Engineer: The target is a FlgD Ig-like domain-containing protein from a Chlorobiaceae bacterium, possibly just one domain: MMSSGSIEVFRGNTWGPFTPTLQYADGTPYVLPVGATVLFTVKDKTDARADDEHARIRKDWSGGVWSLSSSDTDIPAGVYAYDIKIIGDGIELNSASGVFVVHRRITIRDANV

The starting design is a 77-residue minibinder: SEFNEKDHYVLIIGDILFLFLPDPETGLSVNLVIDANGNIEIAGISEGASLSFARRLIRRVRRIIRRVIRRFRRFIQ

In silico complex, binder last:
């Protein structure tokens, strides 16, 4: 059974686009400052060094739409850790985090081959 | 006051909800992840904080967590 909060993709598939929702706990909208950046990071679960330069996926989103390309997800099948950090002008929101699962694909060929 | 919903916030991505729980008394925080069925897992803990701290904080704010889960489940229907 997959854990809560897992993101799952087949290797090489796009993920998204998604529009995330940010709210206070009472359900009212939480509006990010203009220029806020969303940092999405995927690393091996066992990487004790935790250096972002060794991340499998690093994406920085400046808008409200989040996506990963085919090349972003073209990493070995397996189970990884991810987190999401939001940094704005005077704001640093602690990350959401969870498990990022990459499944092997059965169709390997591209449409042009 | 110990339970102010304006001090806690959520990020919703599809059918996944993240709840950020800062503790102003310690400056430490706990991040929770909650699925569409209401299952809760600890997604992150501040550097230097323990699981026992996280469990205590979750117990302290359990009413907020229940309300968030109810709103989230209505939101995604």
């Amino acid at each position: 059974m997959m854990s809560s909060g897992s993101i799952e993709v087949f290797r090489g598939n796009t993920w998204g686009p998604f529009t995330p929702t940010l709210q206070y706990a009472d359900g009212t909208p939480y509006v990010l400052p203009v220029g806020a950046t969303v940092l999405f990071t995927v690393k091996d679960k066992t990487d004790a060094r935790a250096d972002d330069e060794h991340a499998r996926i690093r994406k920085d989103w400046s808008g409200g739409v989040w996506s990963l390309s085919s090349s972003d997800t073209d990493i070995p099948a397996g189970v990884y850790a991810y987190d999401i950090k939001i940094i704005g002008d005077g704001i640093e929101l602690n990350s959401a985090s969870g498990v990022f699962v990459v499944h092997r694909r059965i169709t390997i060929r591209d449409a042009n081959v | 006051s110990e339970f102010n919903e304006k001090d806690h916030y959520v990020l919703i991505i599809g059918d996944i909800l993240f709840l950020f729980l800062p503790d102003p008394e310690t400056g430490l925080s706990v991040n929770l992840v909650i699925d569409a069925n209401g299952n809760i897992e600890i997604a992150g803990i501040s550097e230097g904080a323990s699981l026992s701290f996280a469990r205590r904080l979750i117990r302290r704010v359990r009413r907020i967590i229940r309300r968030v889960i109810r709103r989230f489940r209505r939101f995604i229907q």

How does it sit?

Analyst: The structures and the direction of every binding change are computed predictions, unconfirmed by measurement. The binder's first strand pairs with a target strand, Val10 and Ile12 making backbone hydrogen bonds to target Gln23 and Thr21. Its second strand lays Phe18 and Phe20 against the target, while its third and fourth meet the target's Ser4 loop. The binder's opening loop and helix converge on target Ala25 and Asp26.

Engineer: What happens with the binder edits K6R and F18Y?

Analyst: This variant scores far above the start and becomes the template, the design that further edits build on. Arg6 keeps lysine's salt bridge to target Asp26. Phe18 rested on target Tyr82 and Ala96; Tyr18 packs against Tyr82 and Ile84 and hydrogen-bonds to Tyr82. Binder Phe20 also gains target Leu93 and Ala96. The added hydroxyl plausibly helps, but neither edit can be credited alone.

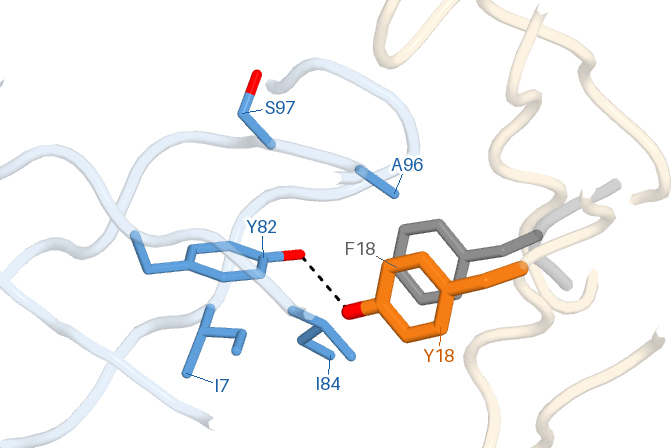
F18Y is shown with the old side chain gray, the new one orange, and target residues including Tyr82, Ile84 and Ala96 blue. In every panel, a dashed line is a polar contact in that particular model; some don't hold up in repeat predictions, and the text doesn't count them.

Engineer: And I40E, in the fourth strand?

Analyst: It scores above the template and is carried forward. Isoleucine and glutamate both only graze target Ser4, and binder Ser29 loses a hydrogen bond to target Asn94, so the contacts do not explain the gain.

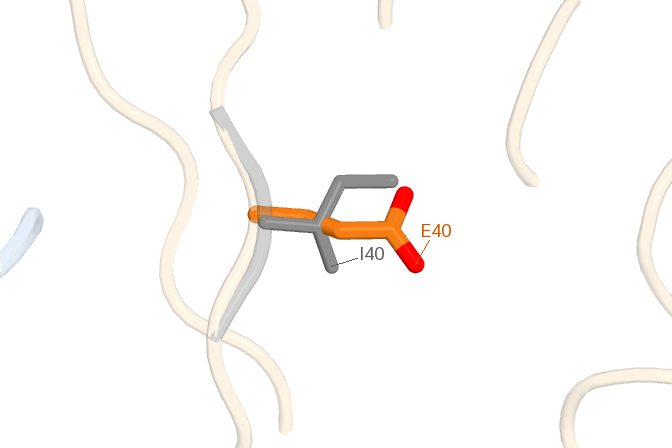
I40E is shown with no target residue close enough to draw.

Engineer: What does V61L do in the helix?

Analyst: It is predicted to be harmless but no improvement, so Val61 stays. Neither hydrophobic side chain makes lasting contact with the target.

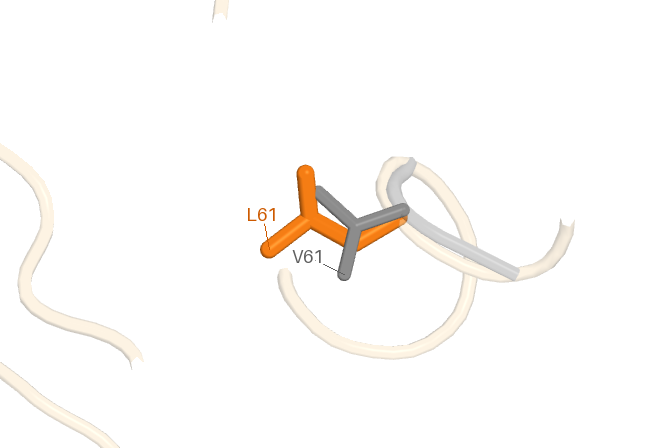
V61L appears without target residues, none being near enough.

Engineer: How about L11V with V68I?

Analyst: The pair scores far below the template. In the first strand, Val11 keeps leucine's contact with target Leu22 and adds Ile86, while helix residue 68 stays on target Ala25. Binder Tyr9 loses target Ile91. Valine branches closer to the backbone and may fit less well, though either edit could be responsible.

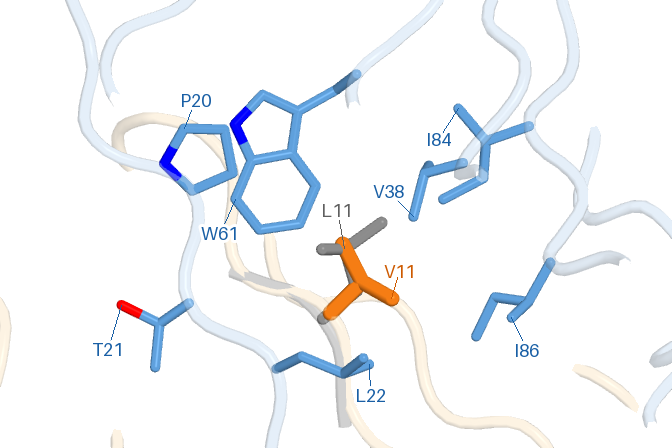
L11V is shown among target residues including Leu22, Val38 and Ile86.

Engineer: What about E5Q and R71D together?

Analyst: They are predicted to be harmful. In the opening loop, Gln5 touches target Asp26 but lacks glutamate's backbone hydrogen bond to Ala25. Arg71 reached from the helix to the backbone of target Ala25 and Asp26, whereas Asp71 holds no stable contact. A short acid seems poorly suited to that job, but the edits' effects are not separated.

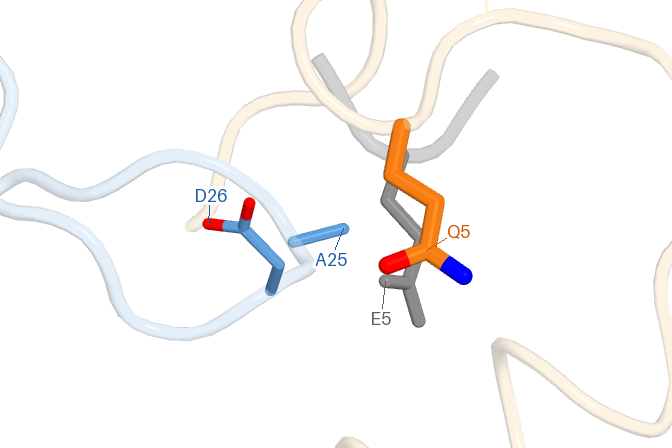
E5Q is shown beside target Ala25 and Asp26.

Engineer: How does L11I fare with S46D?

Analyst: It scores far below the template. Ile11 adds target Val38 and Ile86 to the Leu22 contact, and loop residue Asp46 hydrogen-bonds to target Asn94, which serine only brushed. However, binder Tyr9 loses target Ile91, and binder Phe20 loses target Ile86. Both replacements for Leu11 are beta-branched and may disturb neighboring packing, although each comes with another edit.

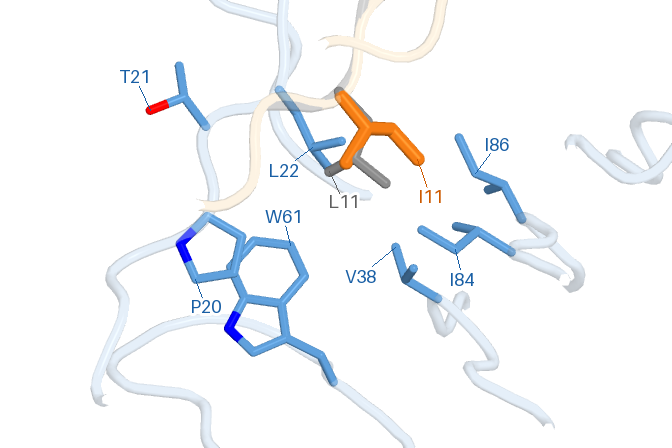
L11I is shown with target residues including Leu22, Val38 and Ile86.

Engineer: What is the effect of F75R, in the helix?

Analyst: The variant scores about level with the template and is not kept. Phe75 has no persistent target contact; Arg75 hydrogen-bonds to target Thr21, perhaps gaining little over bonding with water.

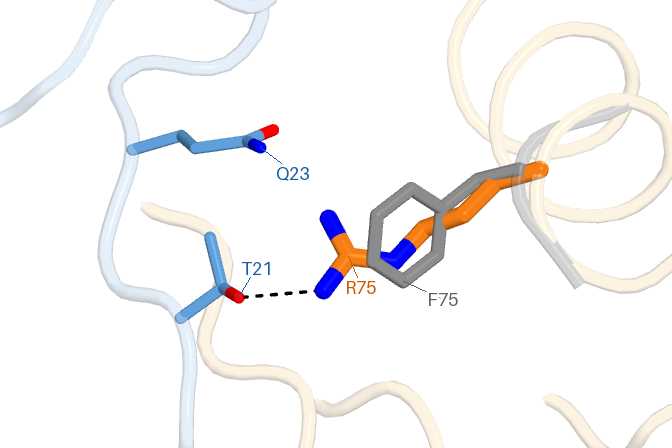
F75R is shown near target Thr21 and Gln23.

Engineer: And E5I by itself?

Analyst: That edit is predicted to be harmful. It removes a negative charge near target Asp26, but Ile5 also gives up glutamate's packing there and its backbone bond to target Ala25. Binder Phe3 now touches target Ile91 in place of binder Tyr9. Both replacements for Glu5 lose that backbone bond, suggesting that seating the loop matters more than relieving repulsion.

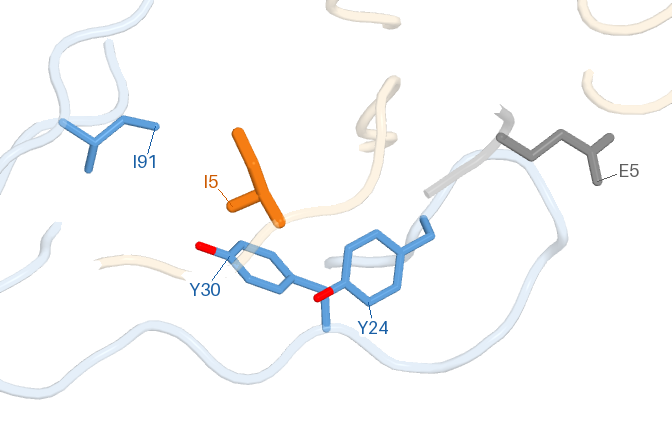
E5I is shown with target Tyr24, Tyr30 and Ile91, the old binder laid onto the new pose.

Engineer: What comes of D35Y plus R71N?

Analyst: Together they score far below the template. In the third strand, Tyr35 keeps aspartate's contact with target Ser4 and adds packing and a hydrogen bond at Gly5, but binder Val33 and Glu41 lose target Ser4 and Ser3, respectively. Asn71 retains only arginine's bond to the target Asp26 backbone. Crowding at 35, shorter reach at 71, or both could be the cause.

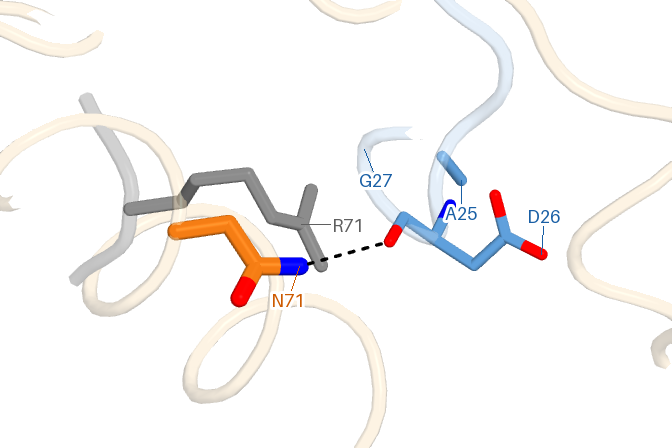
R71N is shown beside target Ala25, Asp26 and Gly27.

Engineer: What about F20I, in the second strand?

Analyst: It scores below the template. Phe20 spans target Ile86, Leu93 and Ala96, while Ile20 reaches only Leu93. The broad ring probably covers this hydrophobic patch better.

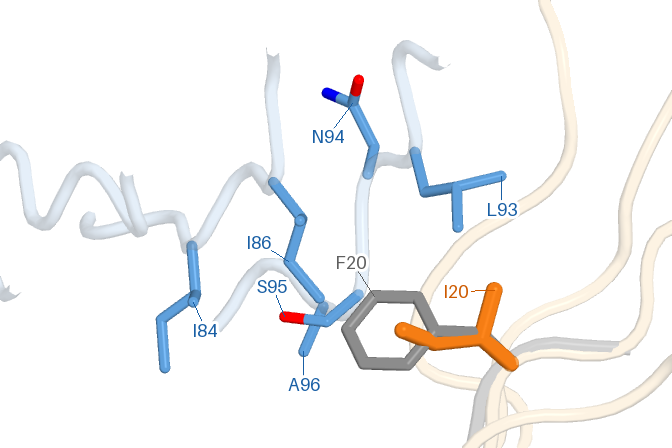
F20I is shown with target residues including Ile86, Leu93 and Ala96.

Engineer: And V33E, in the third?

Analyst: It is predicted to be very harmful. Val33 nestles against target Ser4 and Gly5, where a longer, charged side chain may be hard to accommodate. The variant has no reliably modelled binding arrangement, so its new contacts are unknown.

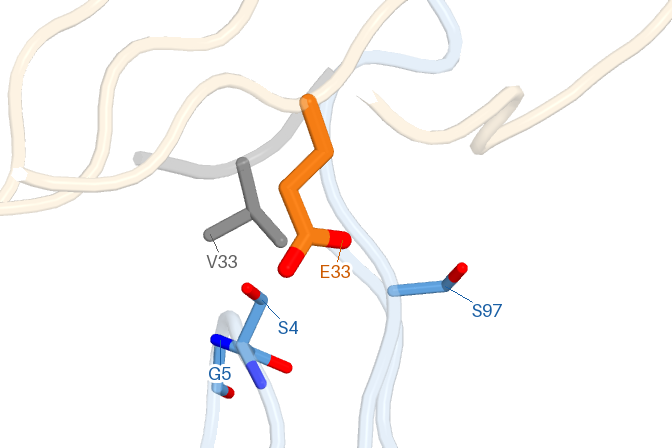
V33E is shown with target Ser4, Gly5 and Ser97.

Engineer: How do I12Y and N39T do?

Analyst: That combination scores below the template. Tyr12 preserves the backbone bond to target Thr21 and adds packing against Thr21 and Gln23. In the fourth strand, the Thr39 backbone bonds to target Ser4, which asparagine only skimmed. These apparent gains leave the decline unexplained.

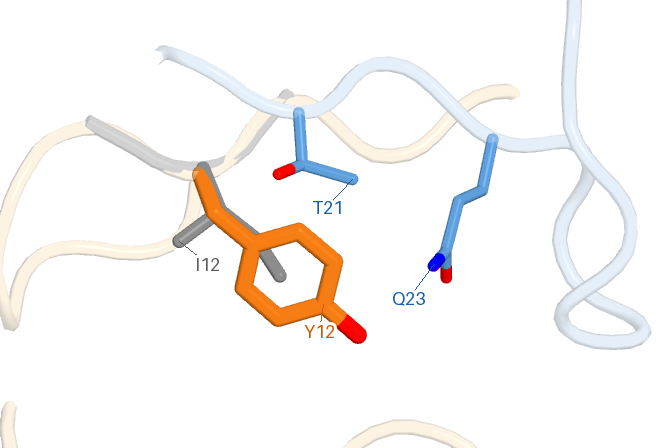
I12Y is shown beside target Thr21 and Gln23.

Engineer: What does D35S do alone?

Analyst: The variant falls far below the template. Asp35 leans on target Ser4, while Ser35 has no regular partner. Contacts shift elsewhere too: some form, but binder Phe20 loses target Ala96 and binder Asn31 loses its bond to target Asn94. Aspartate may help position the whole sheet.

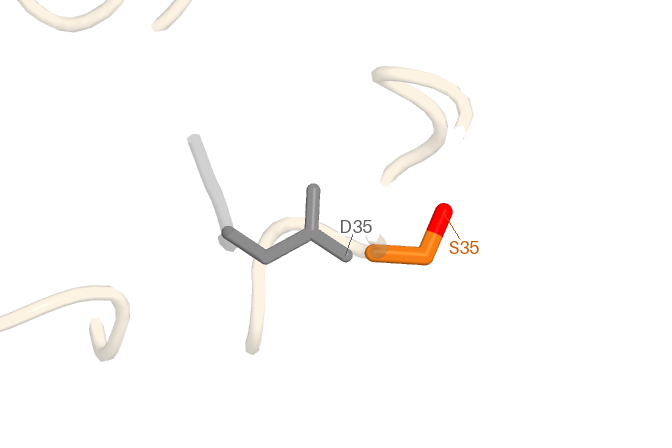
D35S is shown with the old binder laid onto the new pose and no target residue near enough to draw.

Engineer: And A43F, in the fourth strand?

Analyst: It is predicted to be harmful. Ala43 touches target Ala96 and pairs backbones with Ser97. Phe43 instead contacts target Gly5, Tyr82, Ser95 and Gly98, and binder Asn31 loses its bonds to the target backbone. The bulky ring probably wedges the strands apart.

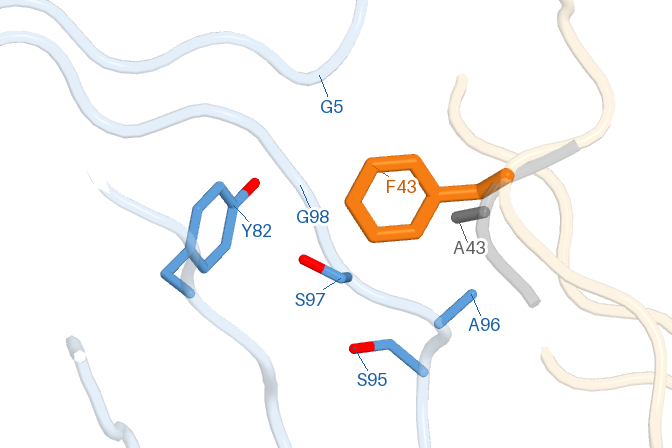
A43F is shown among target residues including Tyr82, Ala96 and Ser97.

Engineer: Where does F20V land?

Analyst: Far below the template. The ring that covered target Ile86, Leu93 and Ala96 is gone, and the binder cannot be placed with confidence. Valine is smaller than isoleucine and fares worse, suggesting that this position needs hydrophobic bulk.

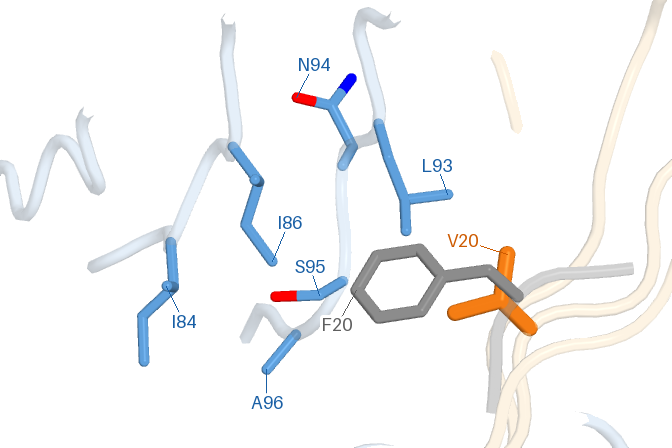
F20V is shown near target residues including Ile86, Leu93 and Ala96.

Engineer: What about H8F, in the opening loop?

Analyst: It is predicted to be helpful and joins the template. Histidine and phenylalanine make the same backbone hydrogen bond with target Ala25, so the contacts offer no reason for the improvement.

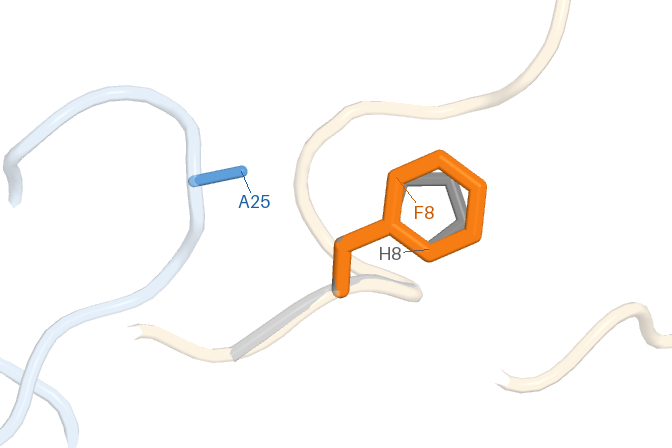
H8F is shown beside target Ala25.

Engineer: How does F75R behave on this template?

Analyst: It again scores about the same, and Phe75 stays. Phenylalanine just brushes target Thr21; arginine packs against it and forms a hydrogen bond, with no clear predicted benefit.

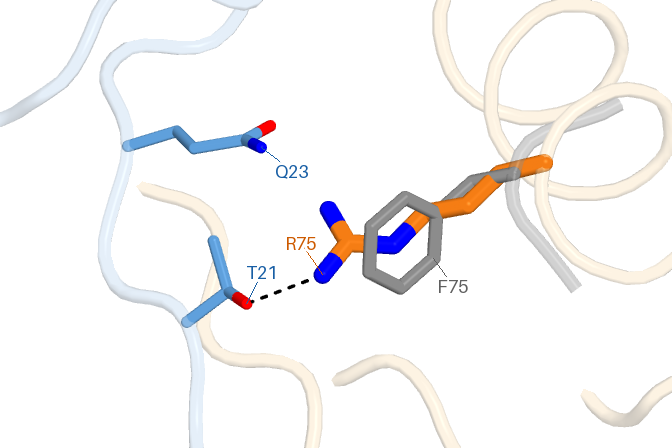
F75R is shown with target Thr21 and Gln23.

Engineer: And Y9L, in the first strand?

Analyst: It is predicted to be harmless, without a gain, and is not adopted. Leu9 keeps tyrosine's contacts with target Tyr24 and Tyr30 but loses Ile91 and Leu93. Binder Phe8 and Val10 settle against target Ala25, which may compensate.

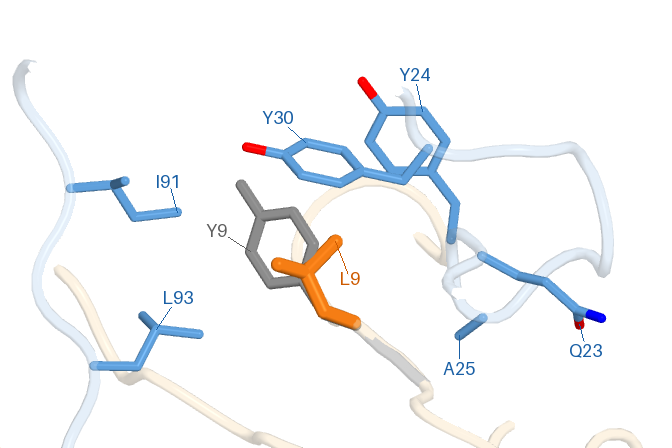
Y9L is shown with target residues including Tyr24, Tyr30, Ile91 and Leu93.

Engineer: What happens with I13R and F75A?

Analyst: This variant scores far below the template. Ile13, in the first strand, sits among target Trp15, Phe18, Pro20 and Trp66. Arg13 trades target Phe18 for Ile7, and Ala75 loses the faint touch on target Thr21. Putting a charge in a hydrophobic pocket is a likely cost, though I13R is not isolated.

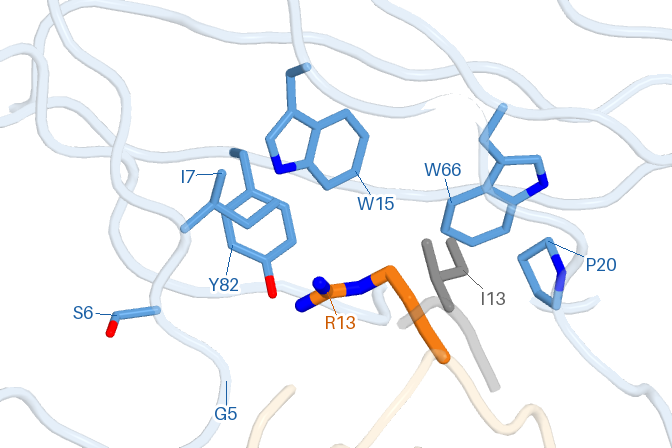
I13R is shown among target residues including Ile7, Trp15, Pro20 and Trp66.

Engineer: Which design is best overall?

Analyst: The one carrying K6R, H8F, F18Y and I40E, which scores far above the start and has a confidently predicted interface: SEFNERDFYVLIIGDILYLFLPDPETGLSVNLVIDANGNEEIAGISEGASLSFARRLIRRVRRIIRRVIRRFRRFIQ

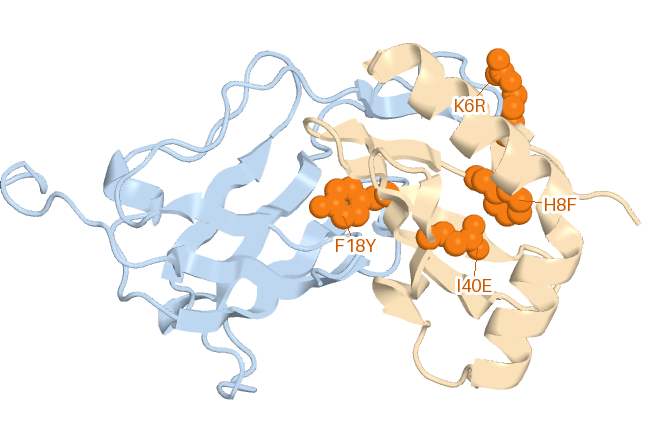
The whole final complex shows the target in pale blue, the binder in pale orange, and side chains changed from the start as orange spheres.

Engineer: So what does this target want from a binder?

Analyst: The predictions favor backbone pairing with well-fitted hydrophobic side chains alongside. Binder Val10 and Ile12 pair with target Gln23 and Thr21, and a small residue at binder 43 permits pairing with target Ser97. Binder position 20 favors a broad ring over smaller aliphatic groups. Leucine at 11, a nonpolar residue at 13 and tyrosine at 18 also look preferable, on evidence from paired edits.

Against the target's Ser4 loop, the predictions favor compact, uncharged Val33 and the retention of Asp35. Around target Ala25 and Asp26, they favor binder Glu5 and, less certainly, long, basic Arg6 and Arg71. Binder Phe8 and Glu40 are favored without a clear contact explanation, while positions 9, 61 and 75 each tolerate a substitution.

They argue against shrinking binder residue 20, enlarging 43, or placing charge at 33 and probably 13. Extra contacts alone are a poor guide, especially when they displace existing packing or backbone hydrogen bonds.